# Editing a minibinder against the toxin RelE

The target was RelE from Bacillota, the toxin of a toxin–antitoxin addiction module. The sequence used may represent a single domain of the protein.

Target sequence: MAYKVFYDSRAVDDLAKIDNSSKRIILKTISRVAENPLSRAEGGYGWPLGNKSGRDLTNLLKIKMRGLGYRVVYQLKRTEESMEIIVIGVRADEEVYRLAYERILNNK

Starting binder, 64 residues: QKWIKYTNKEALIKGYFELFGEEDEEEKKEYEKMSFKELKEQIEIDGVELKKDENGNYLIRFIQ

Predicted structure:
């Protein structure tokens, strides 16, 4: 059963900066992952971020789109069967992870 | 449309990570545990096409 997909308003802003052809592929990929967004260990497509340099990124997972050079970070809410897109960014993994952490802490 | 051919799964995974300049050994080990079906699904999420030829070789191609 597919998880419901929600977007942080700042992730919507991330998408607005991306060309239409890449945006279409990113959205299709998010929909594909939403069919099973659990971690790899749980049989899903998601790659957990875990703890990074003292940051608790538990329940944050990533999608790597290596061909396009994009990363998507989402928060998984298992009870609600939903996923919230937190960051959509280009390849700089550390930057994307830091931004995801900041957005989670500043959750309005 | 340039297919890249690998003769076995180990060669595919090594070559795949080299193509993207990635050396995450933990992620590589997860790929090594995957069945062909799982690999195909994951690699296609990455934006790369994966198939097998009739001799069991692995073929990959970038989708733009």
């Amino acid at each position: 059963m597919a998880y419901k997909v929600f977007y942080d308003s700042r992730a919507v802003d991330d998408l607005a900066k991306i060309d239409n052809s890449s945006k279409r592929i990113i959205l299709k990929t998010i929909s594909r992952v939403a069919e099973n967004p659990l971690s790899r260990a749980e049989g899903g497509y998601g790659w957990p971020l875990g703890n990074k340099s003292g940051r608790d990124l538990t329940n944050l997972l990533k999608i790597k789109m290596r061909g396009l050079g994009y990363r998507v970070v989402y928060q998984l809410k298992r009870t609600e069967e939903s996923m919230e897109i937190i960051v959509i960014g280009v390849r700089a993994d550390e930057e994307v992870y830091r931004l995801a952490y900041e957005r989670i802490l500043n959750n309005k | 449309q340039k297919w890249i051919k690998y003769t076995n799964k180990e060669a595919l995974i090594k070559g795949y990570f080299e193509l993207f300049g990635e050396e995450d050994e933990e992620e590589k080990k997860e790929y090594e545990k995957m069945s062909f079906k799982e690999l195909k699904e994951q690699i296609e999420i990455d934006g790369v096409e994966l198939k097998k030829d009739e001799n069991g070789n692995y073929l990959i191609r970038f989708i733009q």

The site on RelE combined basic residues (Arg32, Arg40, Lys62, Lys64, Arg66 and Arg71), the aromatic Tyr45 and Trp47, and other nonpolar residues, including Ile25, Val33, Met65, Gly67 and Leu68. The binder met it mainly with three helices and their adjoining loops.

Every structure, and every gain, loss or lack of change described here, was computed rather than measured. Each mutant was made from the best design so far, called the baseline, and compared with it.

## 1. Asp46→Met

The edit Asp46→Met, in the binder's third helix, was predicted to bind worse. The aspartate had formed a salt bridge with target Arg66 and lain against it, while its backbone hydrogen-bonded to the backbone of target Arg66 and Gly67. Methionine cannot supply the charge, which may explain why the mutant could not be placed reliably on RelE. Asp46 was retained.

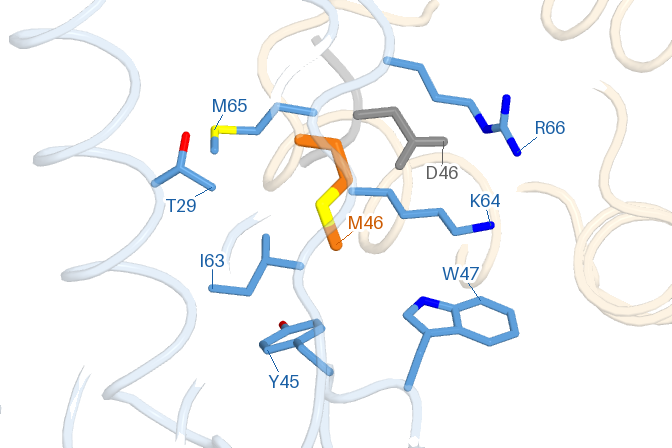
Asp46→Met near target Lys64, Met65 and Arg66, with the old side chain gray, the new one orange and target residues blue. Each close-up shows one of several predicted models, with close polar atoms joined by dashes; the text follows the consensus of the predictions, so the two can differ.

## 2. Glu27→Asp

Shortening Glu27 to Asp, in the second helix, was predicted to be tolerated, with essentially no change. Glutamate had rested against target Trp47 and formed salt bridges with target Lys64 and Arg66. Aspartate lost the ring contact but preserved the bridges, suggesting that charge mattered more here than length. With nothing gained, the baseline kept Glu27.

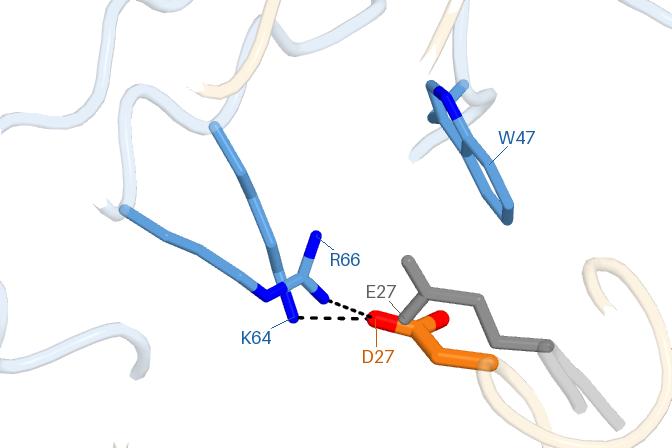
Glu27→Asp with target Trp47, Lys64 and Arg66.

## 3. Glu27→Leu

The Glu27→Leu mutant scored below the baseline. Leucine might suit an aromatic neighbor such as target Trp47, but it cannot pair with target Lys64 or Arg66. No trustworthy binding arrangement emerged, so the loss of those salt bridges was an inferred cause. The edit was dropped.

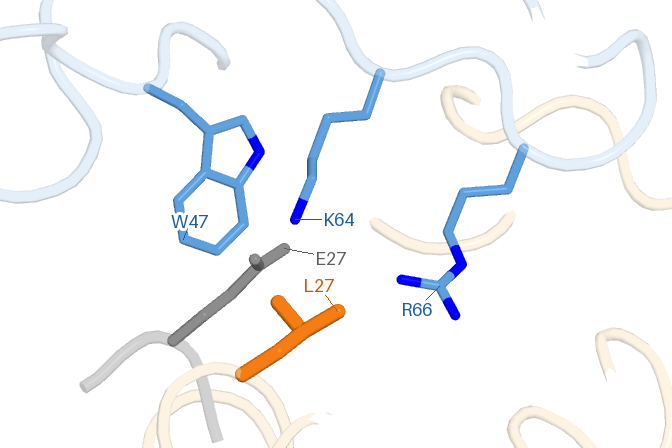
Glu27→Leu beside target Trp47, Lys64 and Arg66.

## 4. Glu41→Asp

The calculation was indifferent to Glu41→Asp in the third helix. Glutamate had only grazed target Arg32 and Tyr45, whereas aspartate formed a salt bridge with Arg32. An ion pair at the edge of an interface often earns little, because both partners give up favorable contact with water, and that may have applied here. Glu41 stayed.

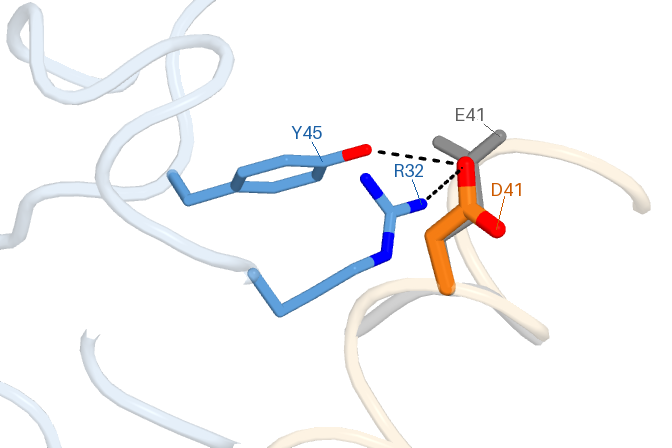
Glu41→Asp with target Arg32 and Tyr45.

## 5. Met34→His

Met34→His, in the loop after the second helix, was disfavored by the calculation. The flexible, nonpolar methionine had lain against target Arg40 and Trp47. A rigid, more polar histidine ring was perhaps less able to follow that surface, although the modelled complex was too uncertain to show it. The baseline was unchanged.

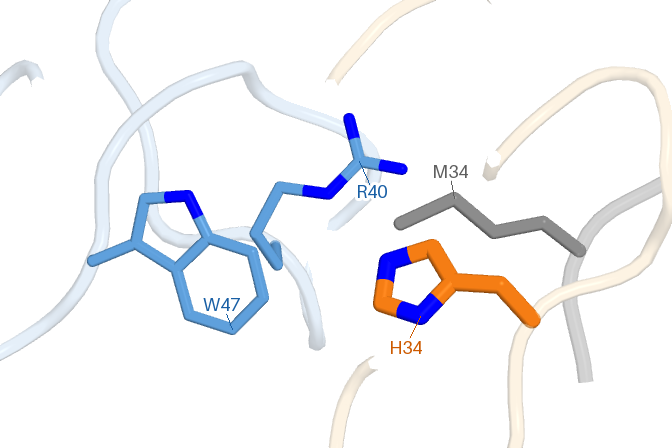
Met34→His near target Arg40 and Trp47.

## 6. Glu27→Ile

Replacing Glu27 with Ile was predicted to be damaging. Like leucine, isoleucine removed the carboxylate that had paired with target Lys64 and Arg66, and again no dependable placement was found. Its branching near the backbone may also have suited the helix poorly, but lost charge was the simpler explanation for both mutants. Glutamate remained.

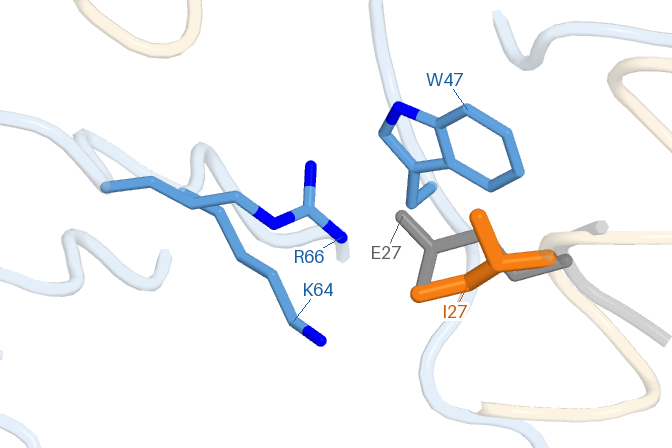
Glu27→Ile, laid onto the earlier design's pose, with target Trp47, Lys64 and Arg66.

## 7. Gly47→Asn

Gly47→Asn, in the loop following the third helix, was predicted to bind better. Glycine, lacking a side chain, had scarcely reached target Gly67, while asparagine rested against target Leu68. Elsewhere, binder Phe20 gained contact with target Gly67, binder Glu27 a salt bridge with target Lys62, and binder Ile45 contact with target Arg32. The added side chain seemed to seat the binder more closely, and this mutant became the baseline.

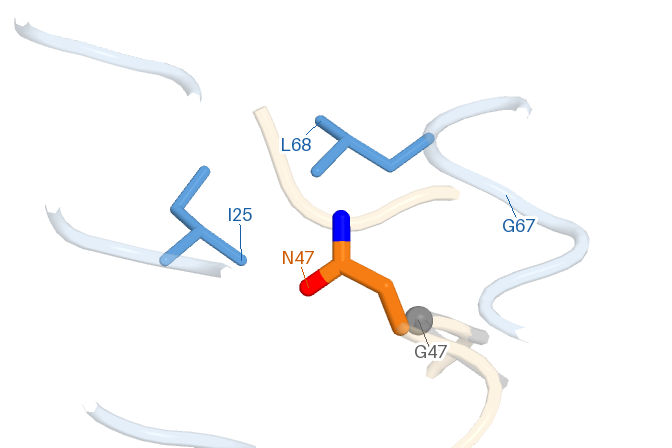
Gly47→Asn with target Ile25, Gly67 and Leu68.

## 8. Asn47→Ala

A further edit at the same position, Asn47→Ala, scored far above the new baseline. Where asparagine had touched target Leu68, alanine sat against target Gly67. That shift alone did not account for so large a gain. One reading of the series was that this nonpolar patch preferred some side chain to none, and a compact methyl group to a polar amide that is costly to shield from water. Ala47 was carried forward.

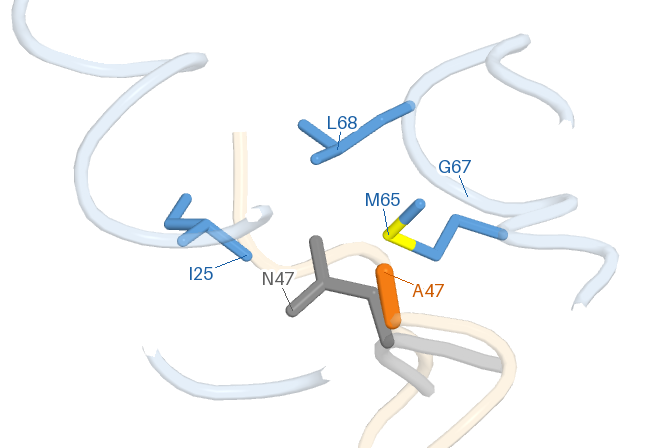
Asn47→Ala with target Ile25, Met65, Gly67 and Leu68.

## 9. Phe20→Asp

The Phe20→Asp mutant, altered in the first helix, was predicted to bind far worse. Phenylalanine had covered target Arg66 and Gly67. Aspartate still touched Arg66 and formed salt bridges with target Lys64, Arg66 and Arg71, but no longer reached Gly67.

The effects spread along the binder. Its Phe17 gained contact with target Arg66 and its Asp24 paired with target Lys62. However, binder Glu22 lost both packing and its salt bridge with Arg66 and approached the like-charged target Asp93, while binder Gln42 lost its hydrogen bond to target Trp47. The new ion pairs apparently displaced existing ones and could not replace the aromatic cover. Phe20 was kept.

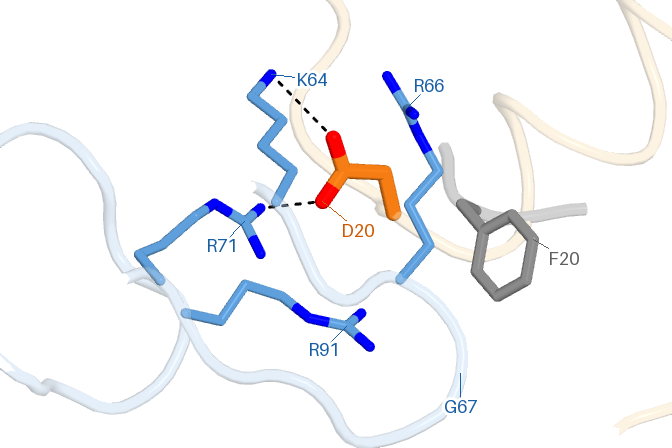
Phe20→Asp with target Lys64, Arg66, Gly67, Arg71 and Arg91.

## 10. Asp46→Met

Made on the baseline containing Ala47, Asp46→Met was strongly disfavored. Aspartate had still held its salt bridge to target Arg66 and its backbone hydrogen bonds to target Arg66 and Gly67, and the methionine mutant once more lacked a credible placement. The improved neighbor evidently could not compensate, so Asp46 stayed.

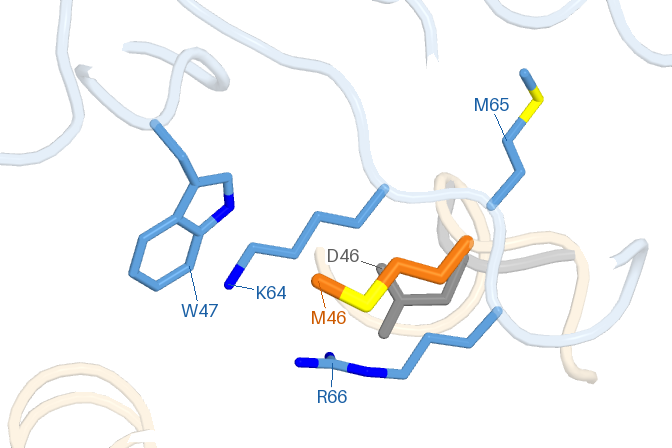
Asp46→Met with target Trp47, Lys64, Met65 and Arg66.

## 11. Phe17→Glu

Phe17→Glu, in the first helix, scored below the baseline. Phenylalanine had only brushed target Arg66, and glutamate made no lasting contact with RelE. Binder Tyr31 gained a hydrogen bond to target Lys64, and binder Asp46 one to the backbone of target Arg66. Against this, binder Glu22 stopped packing on Arg66, binder Glu27 lost its bridge to it, and binder Ile45 left target Arg32. The ring may have supported the binder's own fold and so positioned other residues. The edit was discarded.

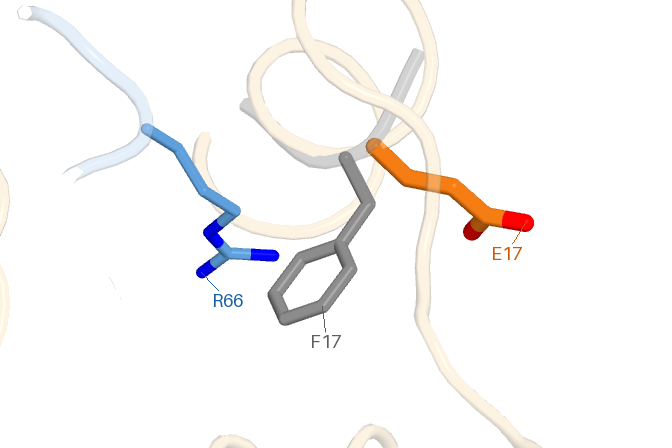
Phe17→Glu near target Arg66.

## 12. Glu27→Lys

The charge reversal Glu27→Lys was predicted to be severely damaging. In this baseline, glutamate lay against target Trp47 and paired with target Lys62, Lys64 and Arg66. Lysine would bring a positive charge into that basic cluster, and the calculation found no convincing complex. Repulsion was the likely cause, consistent with aspartate being the only tolerated replacement among those tried. Glu27 was retained.

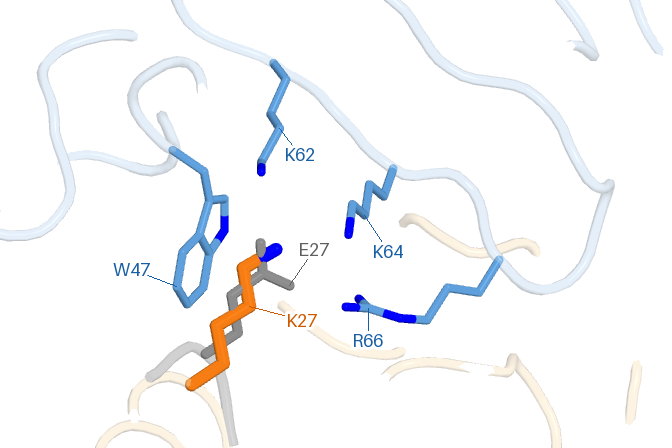
Glu27→Lys, laid onto the earlier design's pose, with target Trp47, Lys62, Lys64 and Arg66.

## 13. Gln64→Phe

At the binder's C-terminus, Gln64→Phe scored far below the baseline. Glutamine had touched target Leu68, and phenylalanine reached both Leu68 and Gly67. Yet binder Ala47 lost its contact with Gly67, binder Ile45 its contact with target Arg32, and binder Glu27 its bridge to target Lys62. The bulky ring seemed to compete with Ala47 for the same surface and to unsettle the wider fit. Gln64 remained.

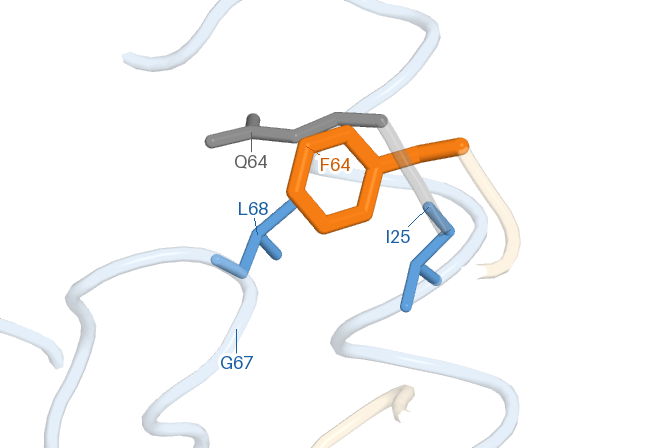
Gln64→Phe with target Ile25, Gly67 and Leu68.

## 14. Ile63→Leu

Ile63→Leu, in the binder's C-terminal tail, left predicted binding about the same. Isoleucine had made marginal contact with target Ile25, and leucine made no persistent contact at all. There was probably little to lose by exchanging such similar side chains in this arrangement. The baseline kept isoleucine.

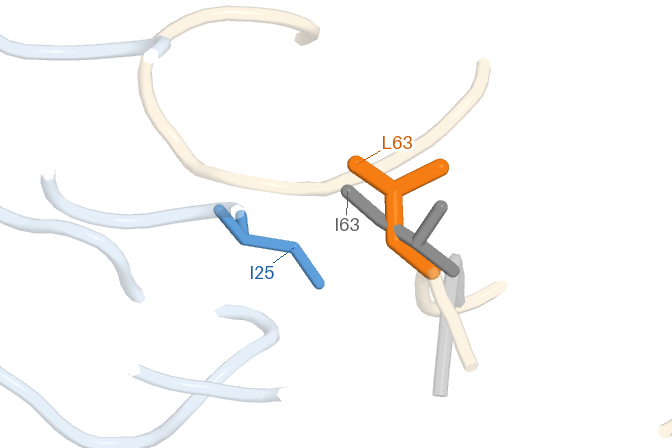
Binder Ile63→Leu near target Ile25.

## 15. Phe62→Pro

The calculation favored Phe62→Pro, at the end of the binder's third strand. Phenylalanine had hardly met target Gly67, whereas proline packed against it. Binder Ala47 also gained contact with target Met65, and binder Ile63 settled against target Ile25, although binder Glu22 moved close to the like-charged target Asp93. Proline restricts the backbone, and it may have steered the tail toward this nonpolar surface. The mutant became the baseline.

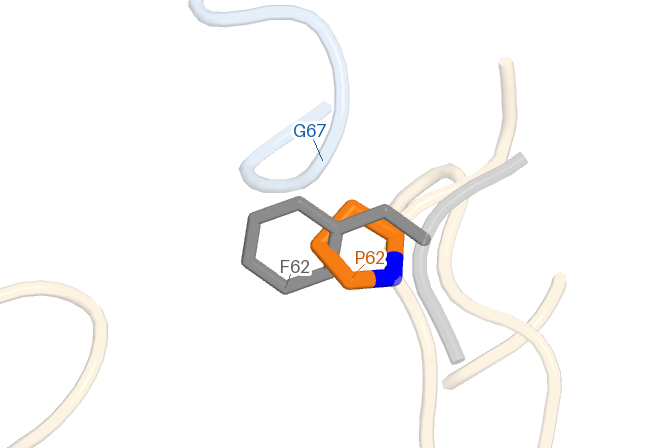
Binder Phe62→Pro with target Gly67.

## 16. Glu41→Ala

The Glu41→Ala mutant scored level with the baseline. Glutamate had been at the fringe of target Arg32 and Tyr45, and alanine remained only faintly in touch with Arg32. Since neither forming a salt bridge with aspartate nor removing the charge had mattered, this position appeared to contribute little. The edit was not adopted.

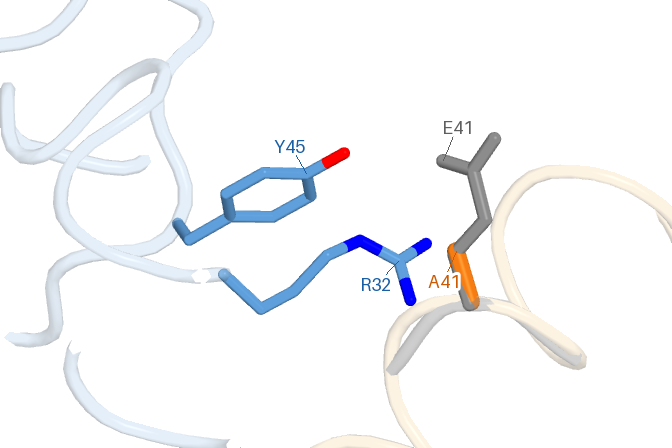
Glu41→Ala with target Arg32 and Tyr45.

## What the predictions favored against RelE

The best design was the mutant from section 15, which differed from the start by Gly47→Ala and Phe62→Pro. It was predicted to bind far better than the starting binder, and its interface was modelled with confidence.

Final binder: QKWIKYTNKEALIKGYFELFGEEDEEEKKEYEKMSFKELKEQIEIDAVELKKDENGNYLIRPIQ

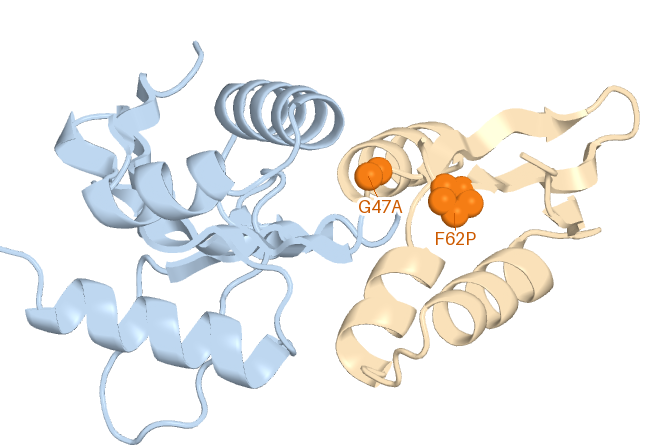
The final complex, with RelE pale blue, the binder pale orange and the side chains that differ from the start as orange spheres.

The predictions favored acidic residues at particular places on the target's basic patch: Glu or Asp at binder position 27, facing Lys62, Lys64 and Arg66, and Asp at position 46, facing Arg66. Binder Glu22 added salt bridges, but was never edited. Target Arg66 was also covered by binder Tyr16 and Phe20, while target Trp47 was surrounded by binder Glu27, Glu30, Tyr31, Met34 and Gln42. Binder Ile45 lay against target Arg32, Val33 and Tyr45.

Around target Met65, Gly67 and Leu68, the calculation preferred compact, nonpolar side chains, namely Ala at binder position 47 and Pro at 62. Positions 41 and 63 accepted the replacements tried.

The predictions argued against a hydrophobic or basic residue at position 27, methionine at 46, histidine at 34 and a bulky ring at 64. They also disfavored trading Phe17 or Phe20 for an acid: even on this positively charged site, extra negative charge did not make up for the loss of a well-placed aromatic ring.